# Tuning a minibinder against a Pseudoalteromonas sigma 54 modulation protein

A methionine on one of the target's helices is the landmark of this site, with small and aliphatic side chains beside it and a polar patch beyond them. The target is the sigma 54 modulation protein / S30EA ribosomal protein from Pseudoalteromonas, possibly a single domain of it. Every structure and effect described here comes from computation rather than measurement.

Target sequence: MKLNLRMTGKALGSVAKAKISKMISTQLAKYVTNIRKVKVHIDDVPSKLHGTLTQCSIEVLLPGLPSISVKAKGKNLAQAISRAVSNSETVLTQKLY

Starting binder, 77 residues: SSPLSPRIRAVARENRELVEAMPRLFRMALLVLYDDAMERASREGRESEEAVEERMLRNLLDLLALAREELRRRRAA

The binder's third helix makes most of the contacts: Leu25 and Met28 cover that methionine, target Met23, and positions 26 to 36 extend the interface. Its fourth helix meets target Asn76 and Gln79. Each round mutates the reference, meaning the best binder so far, initially the starting design.

## Round 1: Glu39 to Ala

This mutation is predicted to be harmful. Binder Glu39 has no consistent partner on the target, yet the alanine variant cannot be placed reliably. The contacts do not explain the loss, and Glu39 stays.

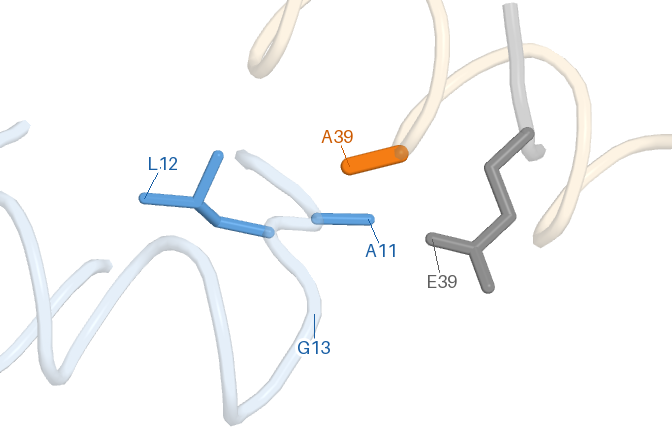
Glu39 to Ala, overlaid on the reference pose near target Ala11, Leu12 and Gly13, with the old side chain gray, the new one orange and target residues blue. Dashes in these pictures mark polar contacts in a single prediction; the discussion ignores those that don't recur across predictions.

## Round 2: Phe26, Leu33 and Asp36 to Ile, Asp62 to Gln

The calculation disfavors isoleucine at 26, 33 and 36 with glutamine at 62, so the set is dropped. In the reference, Phe26 and Leu33 flank target Ala78, Asp36 hydrogen-bonds to the backbone of target Gly13, and Asp62 grazes target Lys75. Isoleucine cannot make that hydrogen bond, but with four changes and an uncertain pose, this is only one possible cause.

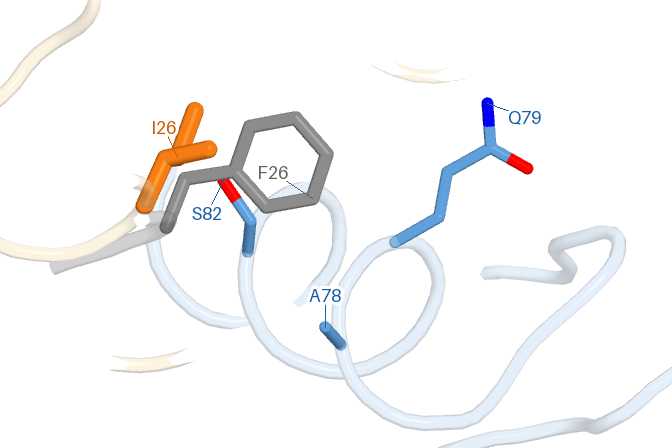
Phe26 to Ile, overlaid on the reference pose beside target Ala78, Gln79 and Ser82.

## Round 3: Arg40 to Gln, Asn59 to Met

Glutamine at 40 with methionine at 59 is predicted to be harmful and is not kept. Binder Arg40 originally brushes target Ala11 and Leu12, while Asn59 rests against target Asn76. The variant has no dependable pose, and losing either the charge or the small amide could be responsible.

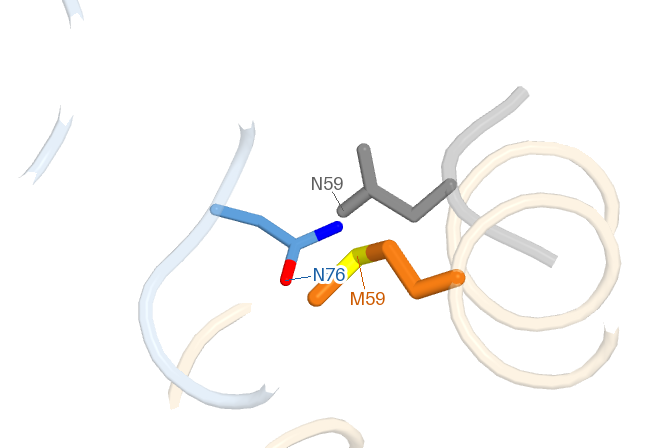
Asn59 to Met beside target Asn76.

## Round 4: Leu30 to Phe, Asp36 and Asp62 to Ala, Leu66 to Phe

Phenylalanine at 30 and 66 with alanine at 36 and 62 is disfavored, and the reference stands. Beforehand, binder Leu30 contacts target Ala78, Asp36 holds the loop at target Gly13, and the other two are marginal. The variant's placement is unresolved, though an alanine side chain could not supply the loop hydrogen bond in any pose.

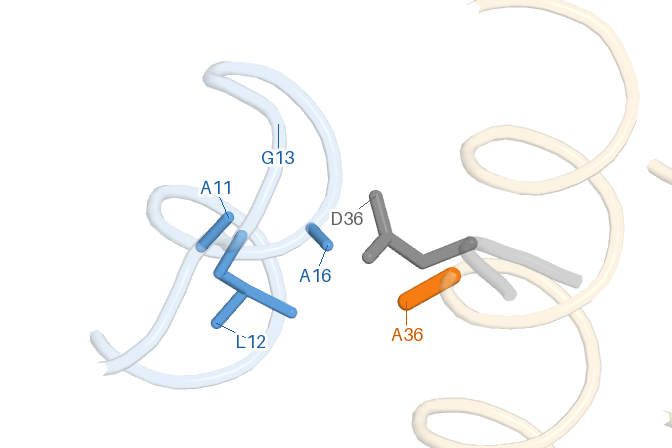
Asp36 to Ala, overlaid on the reference pose near target Ala11, Leu12, Gly13 and Ala16.

## Round 5: Asp62 to Ala, Leu66 to Phe

On their own, alanine at 62 and phenylalanine at 66 are predicted to be harmless, leaving the reference unchanged. Faint contacts with target Lys75, Gln79 and Arg83 disappear at no evident cost. This points to position 30, position 36 or both as the trouble in round 4.

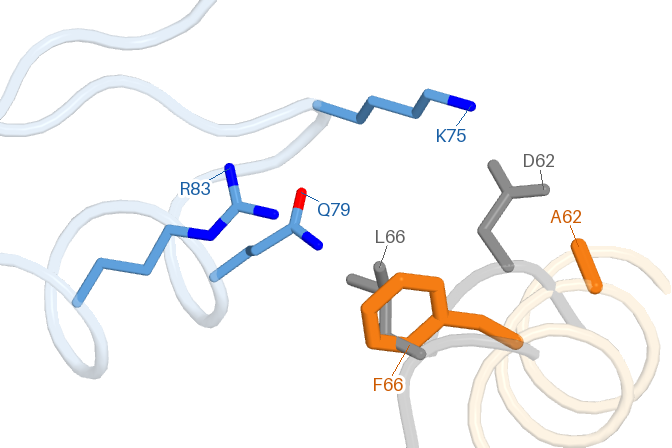
Leu66 to Phe and Asp62 to Ala near target Lys75, Gln79 and Arg83.

## Round 6: Met28 to Val, Asp36 to Ser

The calculation disfavors valine at 28 paired with serine at 36, and neither is retained. Binder Met28 normally lies against target Met23, and Asp36 against target Leu12 and Ala16. Both replacements are shorter and may fail to reach those partners, but the modelled complex is too uncertain to tell.

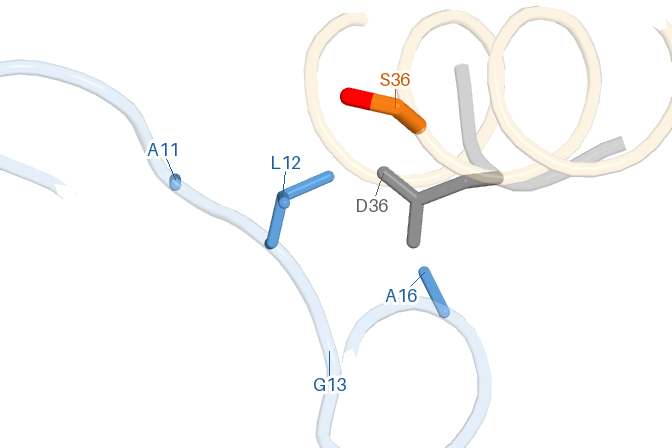
Asp36 to Ser near target Ala11, Leu12, Gly13 and Ala16.

## Round 7: Phe26 to Val, Leu33 to Arg

Combining valine at 26 with arginine at 33 is predicted to be harmful, so the reference holds. No reliable pose emerges. Binder Leu33 sits on target Leu77 and Ala78, a nonpolar spot where burying a charge would plausibly be costly, although the valine may also contribute.

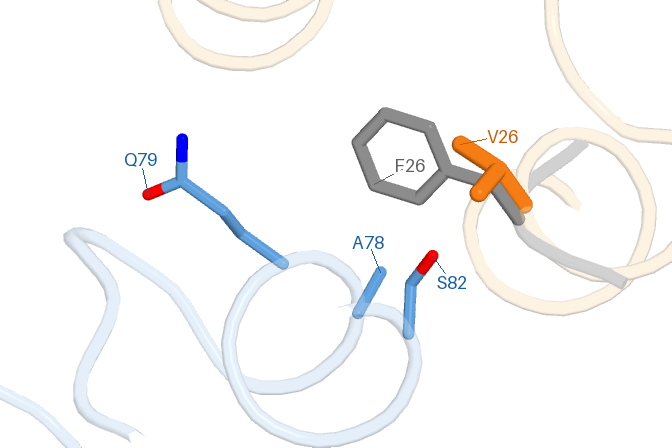
Phe26 to Val, overlaid on the reference pose beside target Ala78, Gln79 and Ser82.

## Round 8: Leu33 to Phe, Arg40 to Val

Phenylalanine at 33 with valine at 40 is disfavored and discarded. The binder's position becomes uncertain even though residue 33 stays hydrophobic. A ring may fit poorly against target Leu77 and Ala78, or binder Arg40 may matter more than its light contact suggests.

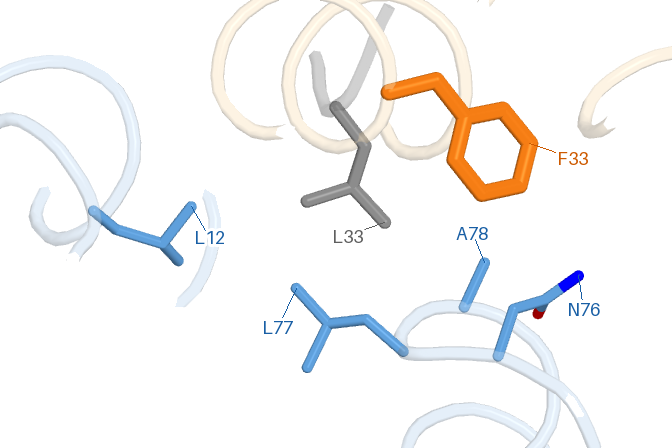
Leu33 to Phe among target Leu12, Asn76, Leu77 and Ala78.

## Round 9: Phe26 to Glu

Glutamate at 26 is strongly favored by the calculation, and this variant becomes the reference. The old ring lies across target Ala78, Gln79 and Ser82, whereas glutamate keeps only the two polar partners. Elsewhere, binder Leu25 gains target Gln27 and Ser82, and binder Asp62 settles against target Lys75.

As a lone mutation, this one earns the credit. A flexible carboxylate probably suits these polar neighbors better than an aromatic ring does, though no hydrogen bond or salt bridge is modelled for it.

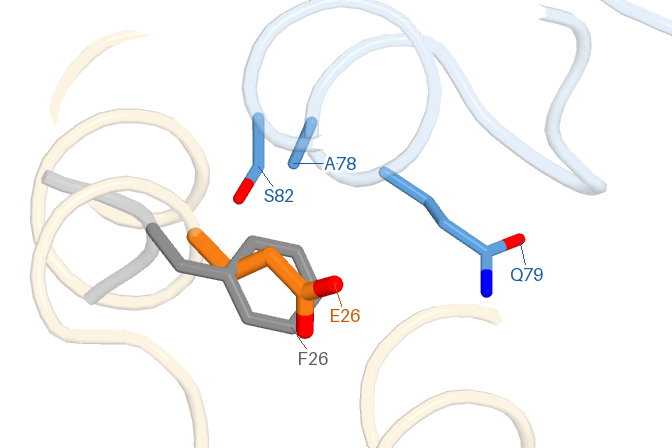
Phe26 to Glu beside target Ala78, Gln79 and Ser82.

## Round 10: Glu26 to Asp, Leu30 to Phe, Val32 to Trp, Asp36 to Ser

Together, these four mutations are predicted to be very harmful, and none is adopted. In the reference, Val32 nestles among target Ala16, Lys19 and Ile20, where tryptophan may be too large. The set also shortens binder Glu26 and removes the Asp36 carboxylate. Without a trustworthy pose or separate variants, the blame cannot be divided.

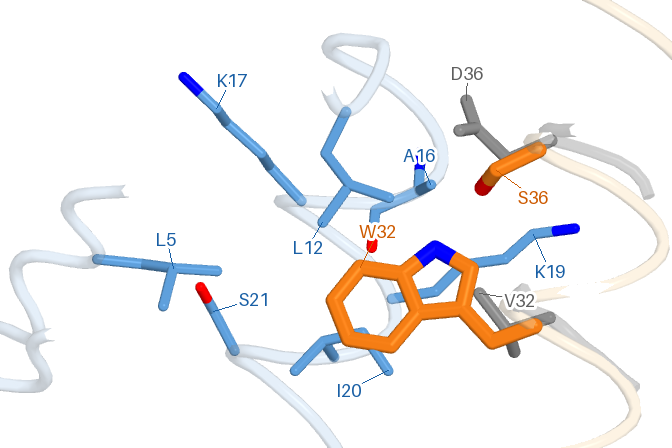
Val32 to Trp and Asp36 to Ser, overlaid on the reference pose near target residues including Leu12, Ala16, Lys19 and Ile20.

## Round 11: Asn59 to Gln, Leu66 to Ser

Glutamine at 59 with serine at 66 is predicted to be helpful, and both enter the reference. Binder Gln59 keeps the contact with target Asn76 and adds a backbone hydrogen bond to it. Where Leu66 only skimmed target Gln79 and Arg83, Ser66 hydrogen-bonds to Gln79. The new polar contacts seem to outweigh binder Leu25 losing target Gln27.

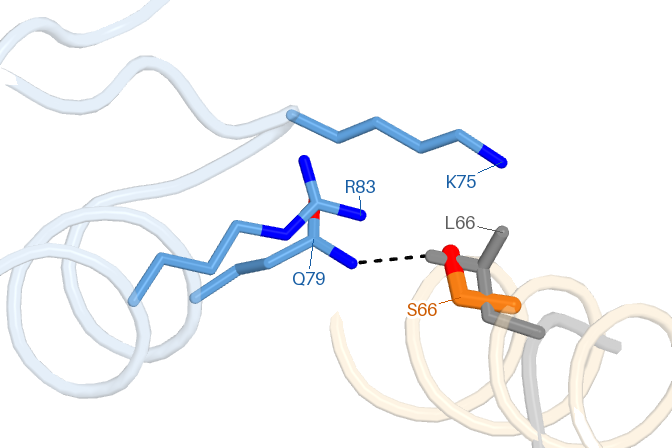
Leu66 to Ser near target Lys75, Gln79 and Arg83.

## Round 12: Ala29 to Leu, Gln59 to Asn

Leucine at 29 with asparagine at 59 comes out neutral in the calculation, so the reference stays. Binder Ala29 reaches only target Ala78, while leucine also reaches Ile20, Met23 and Ile81. Binder Asn59 preserves the interactions with target Asn76, and Leu25 regains target Gln27. Broader packing does not automatically improve a prediction.

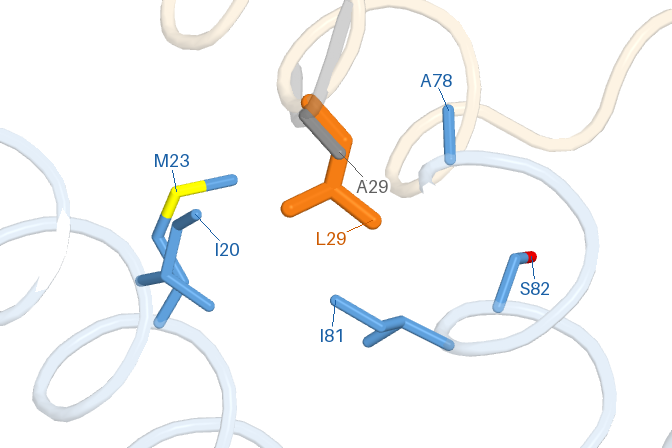
Ala29 to Leu among target Ile20, Met23, Ala78, Ile81 and Ser82.

## Round 13: Leu63 to Asn, Ser66 to Asp

Asparagine at 63 with aspartate at 66 is predicted to be harmless but is not carried forward. Position 63 trades packing against target Gln79 for a hydrogen bond to target Asn76. Binder Asp66 still bonds to Gln79 and adds salt bridges to target Lys75 and Arg83. The cost of stripping water from those charges may cancel the benefit of pairing them.

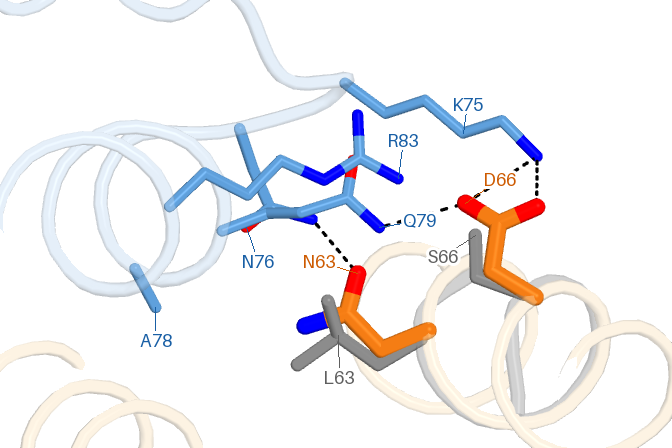
Ser66 to Asp and Leu63 to Asn near target Lys75, Asn76, Ala78, Gln79 and Arg83.

## Round 14: Gln59 to Asn

Restoring asparagine alone is predicted to be harmless, and the reference keeps Gln59. Both amides rest against target Asn76 with the same backbone hydrogen bond. Since this variant differs from the round 9 design only by Ser66, the serine is the likely source of the gain in round 11.

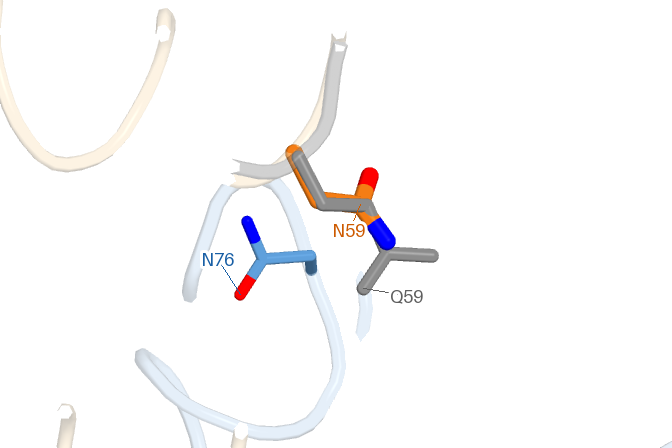
Gln59 to Asn beside target Asn76.

## Round 15: Ala29 to Leu, Leu30 to Phe, Gln59 to Asn, Leu63 to Ser

The calculation favors these four mutations, which all pass into the reference. Binder Leu29 again spreads over target Ile20, Met23, Ala78 and Ile81, and Asn59 keeps its hold on target Asn76. Ser63 gives up leucine's contact with target Gln79 and hydrogen-bonds to Asn76. Phe30, like the leucine it replaces, only grazes target Ala78.

The changes at 29 and 59 were neutral in round 12, so the gain appears to need Phe30, Ser63 or both, perhaps in concert with Leu29.

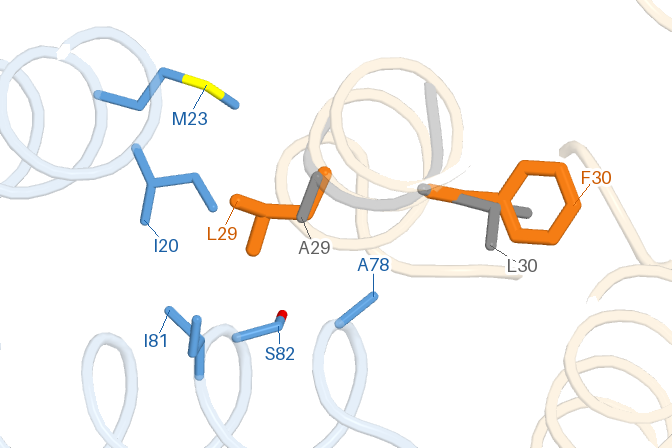
Ala29 to Leu and Leu30 to Phe near target Ile20, Met23, Ala78, Ile81 and Ser82.

## Round 16: Asp62 to Val

Valine at 62 makes no appreciable difference to the prediction, and aspartate stays. Either side chain leans against target Lys75, which suggests that this contact does not depend on a negative charge.

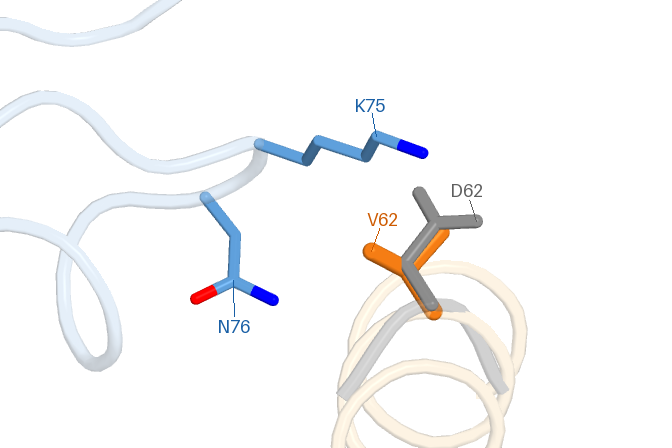
Asp62 to Val beside target Lys75 and Asn76.

## Round 17: Ser2 to Thr, Leu25 to Ile, Glu26 to Lys, Asn59 to Tyr

This combination is strongly disfavored and is dropped. Binder position 2 has no stable contact either way. Ile25 keeps target Val85 and picks up Ser82, but abandons Met23 and Gln27. Binder Lys26 retains target Gln79 and Ser82 while losing Ala78. Binder Tyr59 loses the hydrogen bond to target Asn76 and bonds to the backbone of Ala78 instead.

Binder Val32, Leu33 and Ser63 also each lose an interaction. A bulky tyrosine shifting the interface, or a positive charge near target Lys75 and Arg83, could explain the result, but no mutation is isolated.

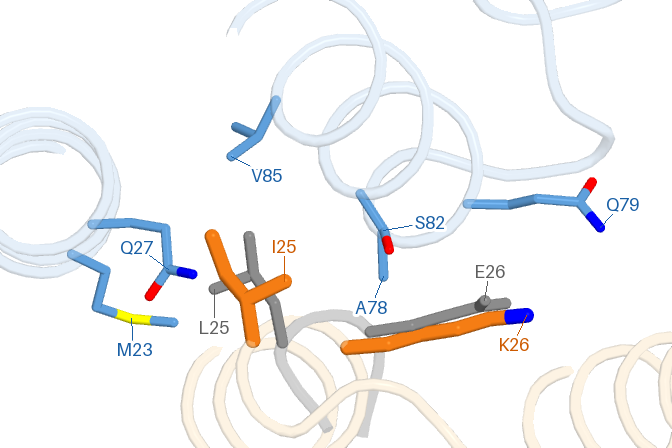
Leu25 to Ile and Glu26 to Lys near target Met23, Gln27, Ala78, Gln79, Ser82 and Val85.

## What this target wants from a binder

The best design overall is the round 15 variant: SSPLSPRIRAVARENRELVEAMPRLERMLFLVLYDDAMERASREGRESEEAVEERMLRNLLDSLASAREELRRRRAA

It differs from the start by Glu26, Leu29, Phe30, Ser63 and Ser66. The calculation strongly favors it over the starting design and models its interface with confidence.

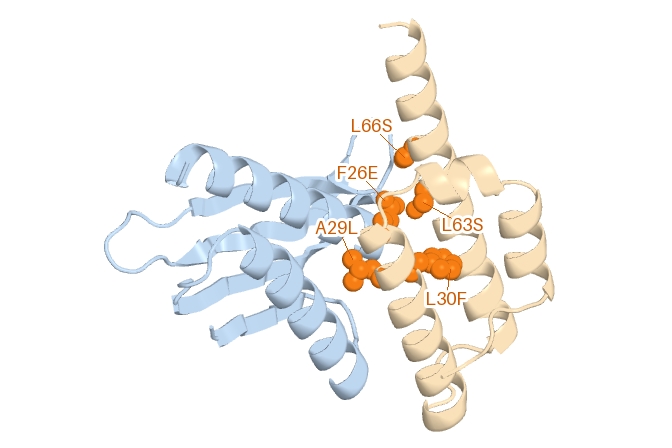
The final complex, with the target pale blue, the binder pale orange and side chains that differ from the start as orange spheres.

The predictions favor a nonpolar stripe on the binder's third helix: Leu25, Met28 and Leu29 around target Met23, compact Val32 against target Ala16, Lys19 and Ile20, and Leu33 on target Leu77 and Ala78. At its end, binder Asp36 and Arg40 hydrogen-bond to the target backbone at Gly13 and Ala11, respectively. Every variant replacing either is disfavored, though always alongside other mutations.

Toward the polar patch, the predictions favor polar side chains. Binder Glu26, facing target Gln79 and Ser82, has the clearest support, followed by Ser66 bonding to target Gln79. An amide at 59 and serine at 63 suit target Asn76, while position 62 is permissive.

The changes to avoid, judging mostly from combined mutations, are hydrophobic or positive residues at 26, large rings at 32, 33 or 59, a charge at 33, and loss of Asp36. The predictions also favor keeping binder Glu39, despite its lack of a lasting contact with the target.